Client: The target is a bacterial GIY-YIG nuclease family protein.

Target sequence: MYFVYILYSDKCNKYYIGQTESLTRRVEEHNQGKGGLFTSACIPWKLVYHESFESRQEAIKREREVKGKKSRKYIEYLIQSRSTERL

Starting minibinder: MNLSRRQRNRLFIIVVNGIMAGAYVQYLANKFERSGDLSARDARAIKRLAEEAAEALRRLAEILQQ

Consultant: Every structure and outcome here is a computed prediction, with no binding measurements behind it.

Client: What happens with R10N in the binder's first helix, where the arginine rests against the target's L87?

Consultant: It is predicted to be tolerated, with no real gain, so the starting design remains the parent. The asparagine finds no lasting partner, which suggests that the arginine's contact contributes little.

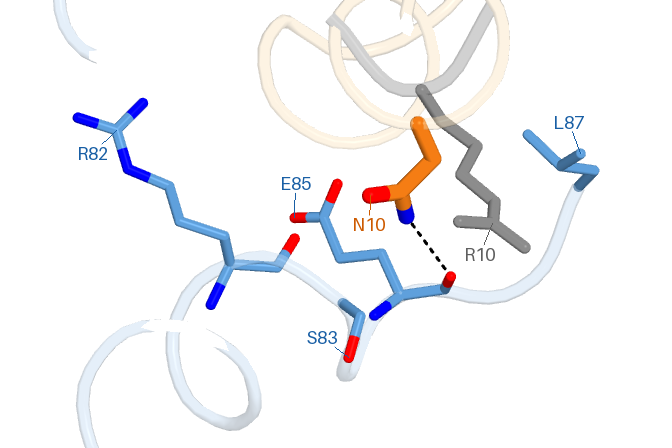
R10N near target R82, S83, E85 and L87, with the old side chain gray, the new one orange and target residues blue. The close-ups each come from a single predicted structure, whose polar contacts are dashed; the text goes by what most predictions agree on, which may be fewer bonds.

Client: What about I13K/I19H? The binder's I13 touches target H50, and its I19 lies against target E28.

Consultant: That pair is predicted to be damaging and is dropped. The binder cannot be placed reliably, so there are no new contacts to interpret. Losing hydrophobic surface is a plausible cause, but either change could be responsible.

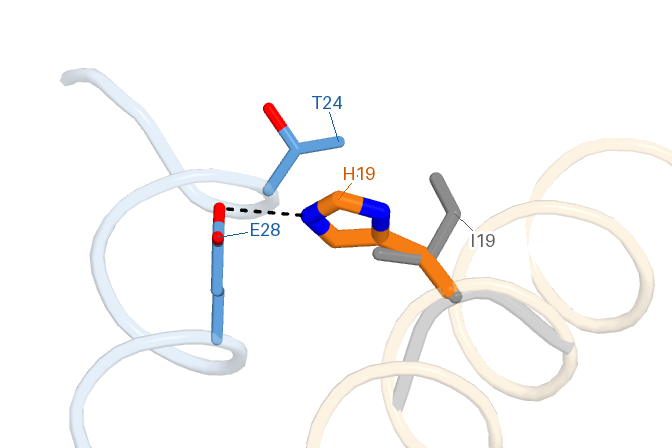
I19H beside target T24 and E28.

Client: Suppose the isoleucine against target H50 becomes a large aromatic, with I13W alone?

Consultant: This is predicted to be tolerated, and the parent stays. Tryptophan reaches target L47, V48, Y49, H50 and R86, but the binder's N17 loses its hydrogen bond to the backbone of target L47. The broader packing and the lost bond may cancel out.

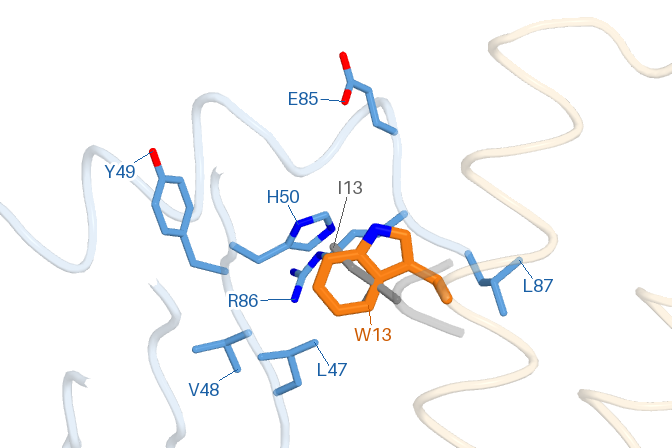
I13W among target L47, V48, Y49, H50 and R86.

Client: And A23L/Y27F? The alanine sits against target E28, N31 and Q32, and the tyrosine against target I43.

Consultant: The variant is predicted to be roughly neutral and is not kept. The binder shifts: leucine retains only target E28, phenylalanine has no stable partner, and binder M20 loses its backbone hydrogen bond to target N31. A new contact between binder Q65 and target F3 may partly compensate.

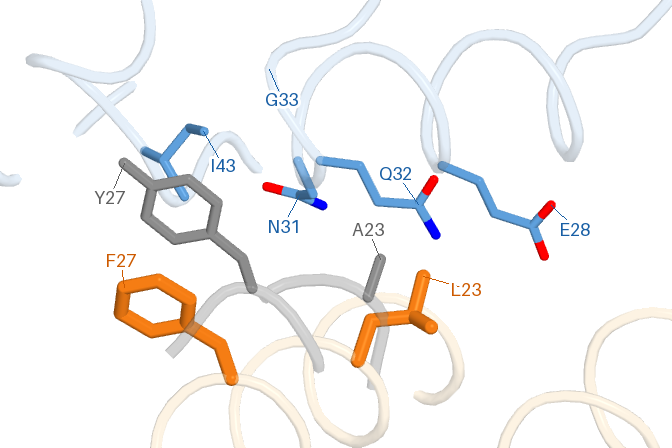
A23L/Y27F with target E28, N31, Q32 and I43.

Client: How does N17S/Y24V fare? Binder N17 touches target K46 and hydrogen-bonds to the L47 backbone, while binder Y24 covers target N31, I43 and P44.

Consultant: It is predicted to be damaging, so the parent stands. No dependable binding arrangement emerges. Both replacements are shorter and may fail to reach the old partners, though their effects cannot be separated.

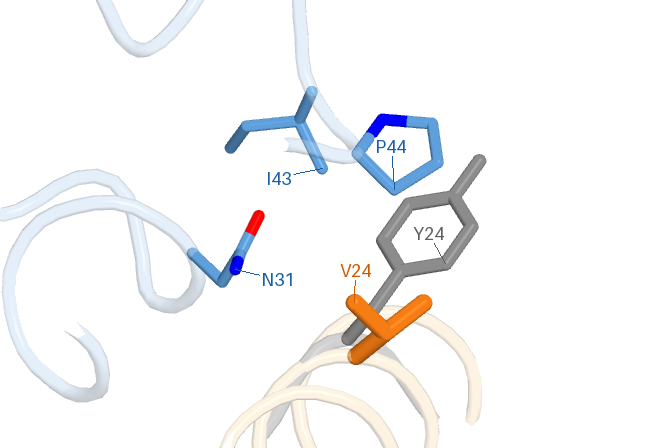
Y24V facing target N31, I43 and P44.

Client: Binder V16 touches target L47. What does V16I do?

Consultant: The change is predicted to be tolerated, without displacing the parent. Isoleucine keeps that contact and adds target T24 and V27. There seems to be room for an extra methyl group, but little reward for it.

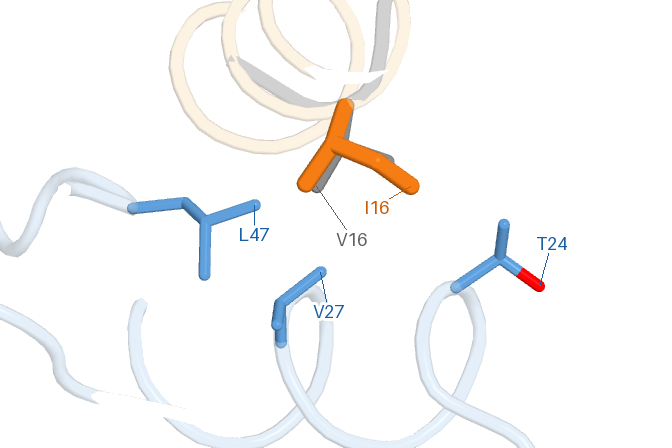
V16I with target T24, V27 and L47.

Client: What of A21F/E62R? The alanine only grazes target N31, and the glutamate, in the second helix, has no consistent target contact.

Consultant: Together they are predicted to be strongly advantageous, and this variant becomes the parent. Neither new side chain holds the target steadily, but binder R58 now forms a salt bridge with target E28, and binder R41 no longer sits near the like-charged target K11. Perhaps removing E62, a helical turn from R58, frees that arginine to face the target. Neither change can be credited alone.

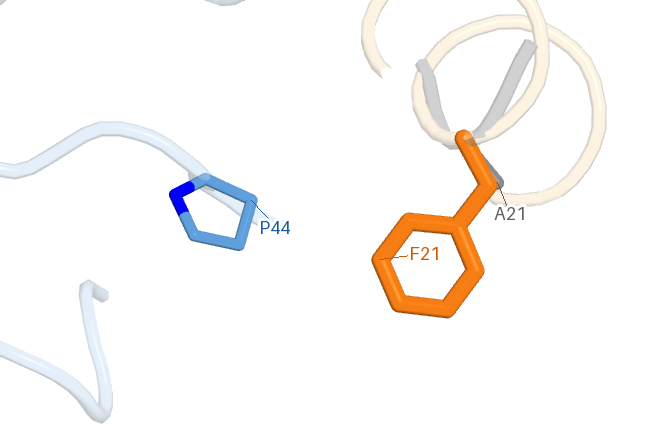
A21F shown with target P44.

Client: On that parent, what about V16F/R58Y? The valine meets target L47, and the arginine pairs with target E28.

Consultant: This is predicted to be severely damaging and is discarded. The modelled placement becomes uncertain. Phenylalanine may be too bulky where isoleucine fits, and tyrosine cannot supply the positive charge for a salt bridge.

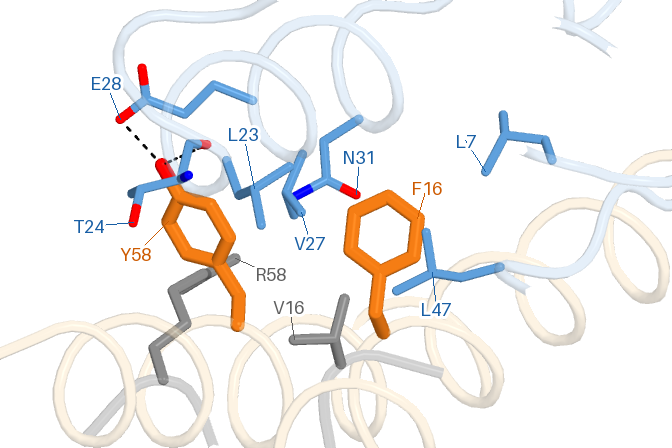
V16F/R58Y amid target L7, L23, V27, E28 and L47.

Client: And Y24D/R58Y, replacing the ring against target I43 and P44 along with the same bridging arginine?

Consultant: It too is predicted to be severely damaging, leaving the parent in place. No trustworthy complex results. Aspartate is probably a poor match for nonpolar isoleucine and proline, but the missing arginine may matter as well.

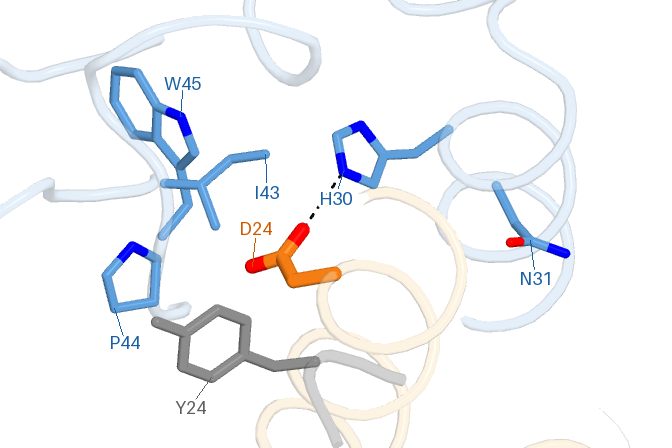
Y24D near target N31, I43, P44 and W45.

Client: How about Q7W/Y24L? The glutamine leans on target L87, and the tyrosine on target I43 and P44.

Consultant: The combination is predicted to be highly damaging and is set aside. Tryptophan only brushes target L87, while leucine keeps P44 but loses I43. Hydrophobicity alone may be insufficient at binder position 24, although Q7W could share the blame.

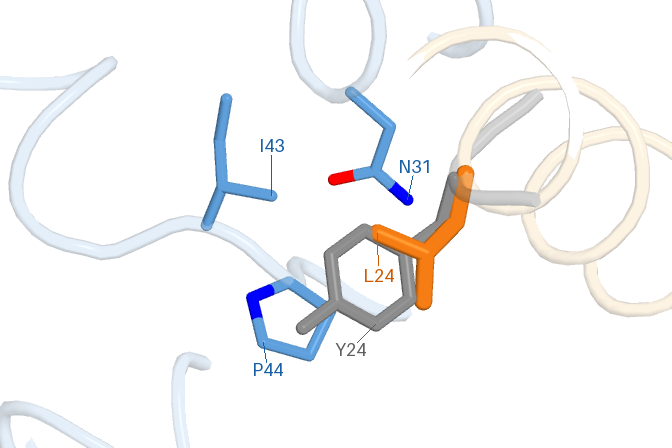
Y24L beside target N31, I43 and P44.

Client: What comes of R10E/A54K? The arginine contacts target L87, and the alanine, in the second helix, scarcely reaches target E28.

Consultant: This variant is predicted to be advantageous and takes over as parent. The new glutamate has no regular partner, but the lysine forms a salt bridge with target E28, joining binder R58. Binder I13 also gains target R82, and binder I19 gains target T24. The added charge pairing is a likely explanation, though A54K is not assessed alone.

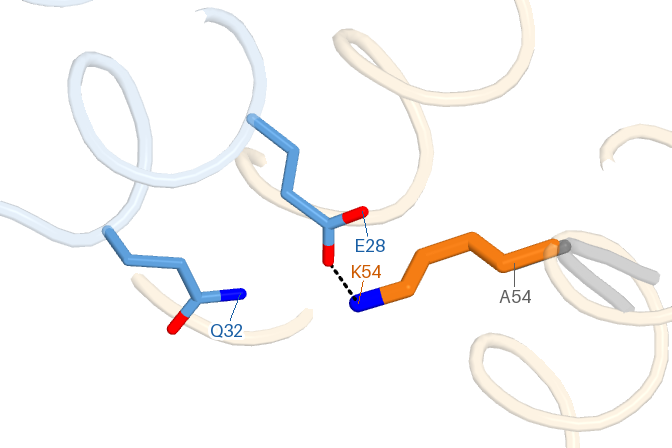
A54K with target E28 and Q32.

Client: Binder Y24 now lies against target N31, I43 and P44. What if Y24F removes its hydroxyl?

Consultant: That is predicted to be tolerated, with nothing gained, so the parent keeps tyrosine. Phenylalanine touches the same residues, suggesting that the aromatic ring does the work and the hydroxyl is dispensable.

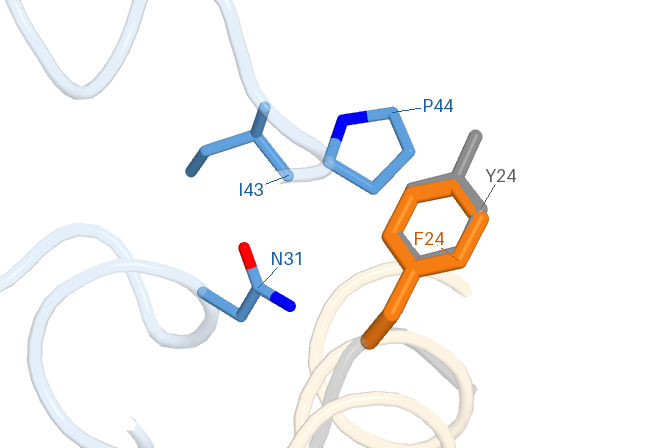
Y24F against target N31, I43 and P44.

Client: What does R58Y do by itself, at the salt bridge to target E28?

Consultant: Alone, it is predicted to be damaging, and arginine stays. Tyrosine contacts target T24 and E28, hydrogen-bonding to the T24 backbone and to E28. These neutral interactions apparently cannot replace the charge pair, even with binder K54 nearby.

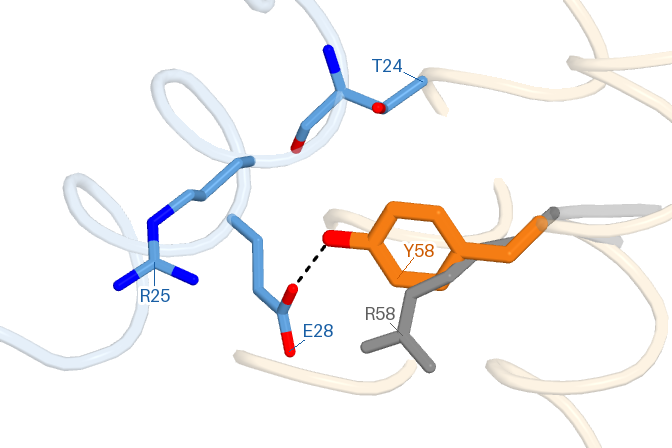
R58Y alongside target T24, R25 and E28.

Client: And N9R/Y27Q? The asparagine lightly touches target H50, and the tyrosine rests on target I43.

Consultant: The pair is predicted to be strongly damaging and is not adopted. Arginine merely skims target H50 and R82, glutamine hardly reaches target N31, Q32 and I43, and binder I13 loses target R82. Repulsion between the arginines, loss of aromatic packing, or both could be responsible.

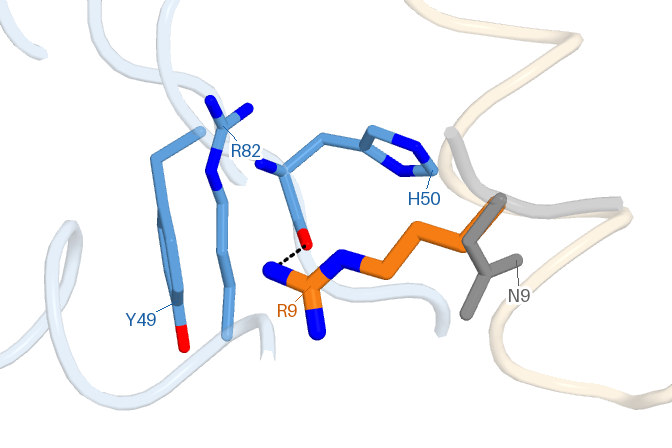
N9R near target Y49, H50 and R82.

Client: What about A53K, at a second-helix position with no persistent target contact?

Consultant: It is predicted to be advantageous and is carried into the parent. The new lysine has no steady partner either, although its neighbor K54 now nestles against target E28 as well as pairing with its charge. Extra positive charge nearby may help, but the contacts do not fully explain the gain.

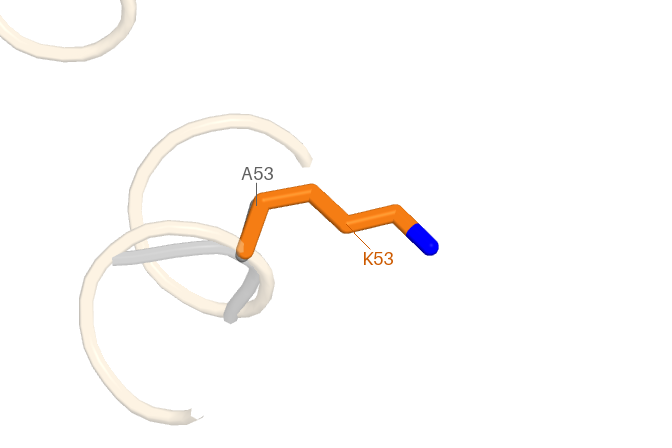
A53K on the binder, with no target residue close enough to be drawn.

Client: How does Y24T do, replacing the ring that spans target N31, I43 and P44?

Consultant: Threonine is predicted to be damaging there, so the parent is unchanged. It hydrogen-bonds to target N31 and touches P44, but loses I43. As with leucine, a side chain without the ring seems unable to cover the whole patch.

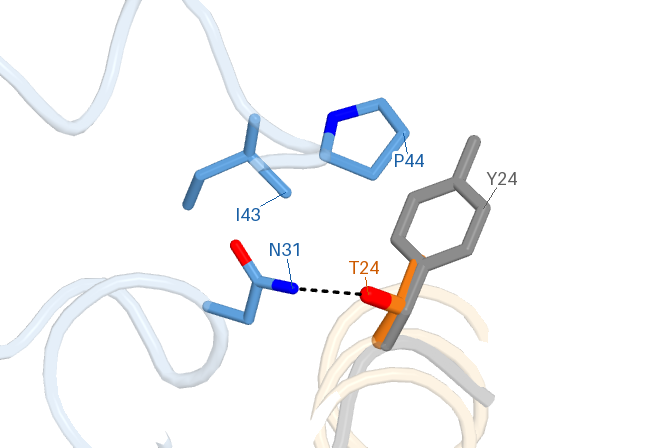
Y24T with target N31, I43 and P44.

Client: What about M20E/R58F? The methionine lies among target L7, V27, W45, K46 and L47, with its backbone hydrogen-bonded to N31. The arginine bridges to target E28.

Consultant: This is predicted to be severely damaging and is rejected. The binder has no convincing position on the target. Burying a carboxylate in largely nonpolar surroundings is probably costly, and phenylalanine also gives up the charge pair.

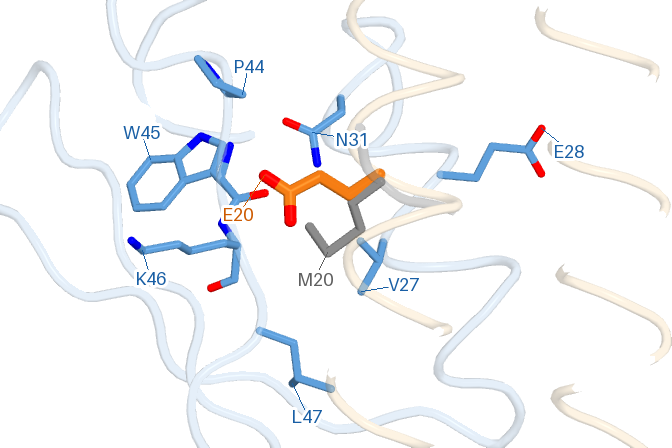
M20E among target V27, N31, W45, K46 and L47.

Client: And N17L/M20D, changing that same nestled methionine and the asparagine bonded to the target's L47 backbone?

Consultant: These changes are likewise predicted to be severely damaging and are left behind. The complex is too uncertain to assign contacts. Leucine's side chain cannot hydrogen-bond, and aspartate probably suits the methionine's site poorly, but their shares are unknown.

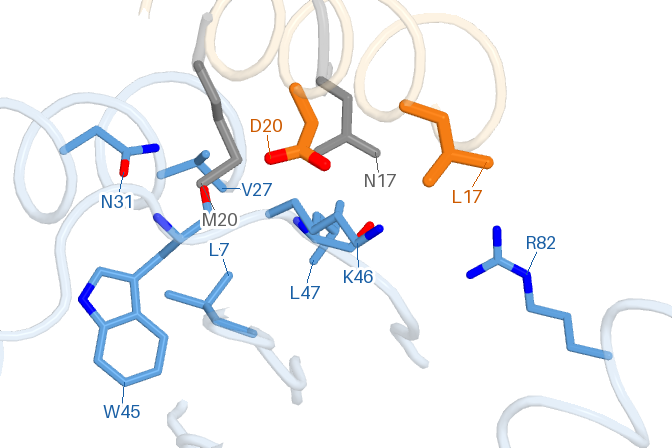
N17L/M20D with target L7, V27, N31, W45, K46 and L47.

Client: What happens with R6Q, where the arginine lies along target E85?

Consultant: It is predicted to be strongly damaging, so arginine is retained. Glutamine touches target E85 and L87 and hydrogen-bonds to the E85 backbone. However, binder I13 loses target R82, and binder M20 loses both target L7 and its bond to N31. The arginine's length or charge may help seat the whole helix.

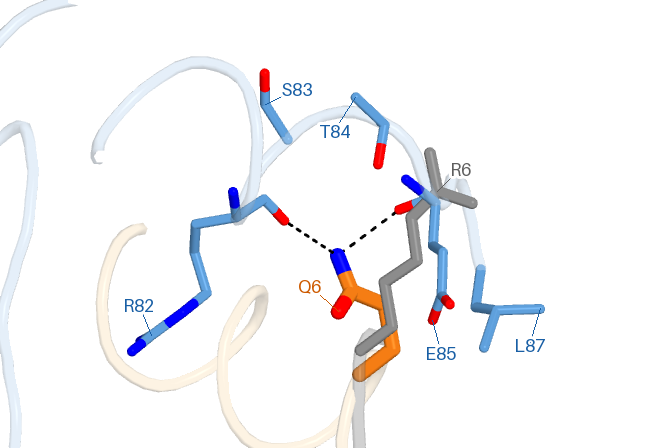
R6Q beside target R82, E85 and L87.

Client: Which design comes out best overall?

Consultant: The one carrying R10E/A21F/A53K/A54K/E62R, a set predicted to be strongly advantageous over the start.

Its sequence: MNLSRRQRNELFIIVVNGIMFGAYVQYLANKFERSGDLSARDARAIKRLAEEKKEALRRLARILQQ

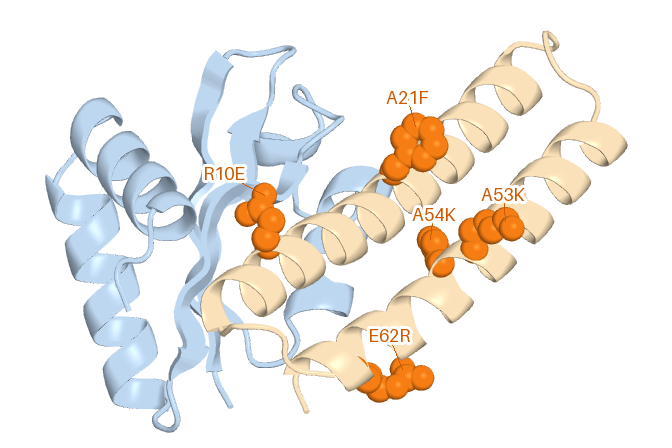
The final complex, with the target pale blue, the binder pale orange and side chains that differ from the start as orange spheres.

Client: So what does this target want from a binder?

Consultant: The predictions favor a largely hydrophobic first-helix face, with binder F12, I13, V16, I19 and M20 covering the region around target L23, V27, L47 and H50. Binder N17 adds a hydrogen bond to the target backbone, and Y27 meets target I43. Binder position 24 does best with an aromatic ring, tyrosine or phenylalanine, across target I43 and P44. Positive side chains are favored near the target's glutamates: binder R6 by E85, and binder K54 and R58 by E28. Binder K53, and F21 with R62, appear to help indirectly.

The predictions disfavor smaller, nonaromatic residues at binder position 24 and loss of the arginines at 6 and 58. Acids at 20 and a bulky ring at 16 also look risky, though that evidence comes from paired changes. Extra contacts alone, as with I13W or V16I, bring no expected benefit, and new hydrogen bonds do not appear to repay a lost ring or charge.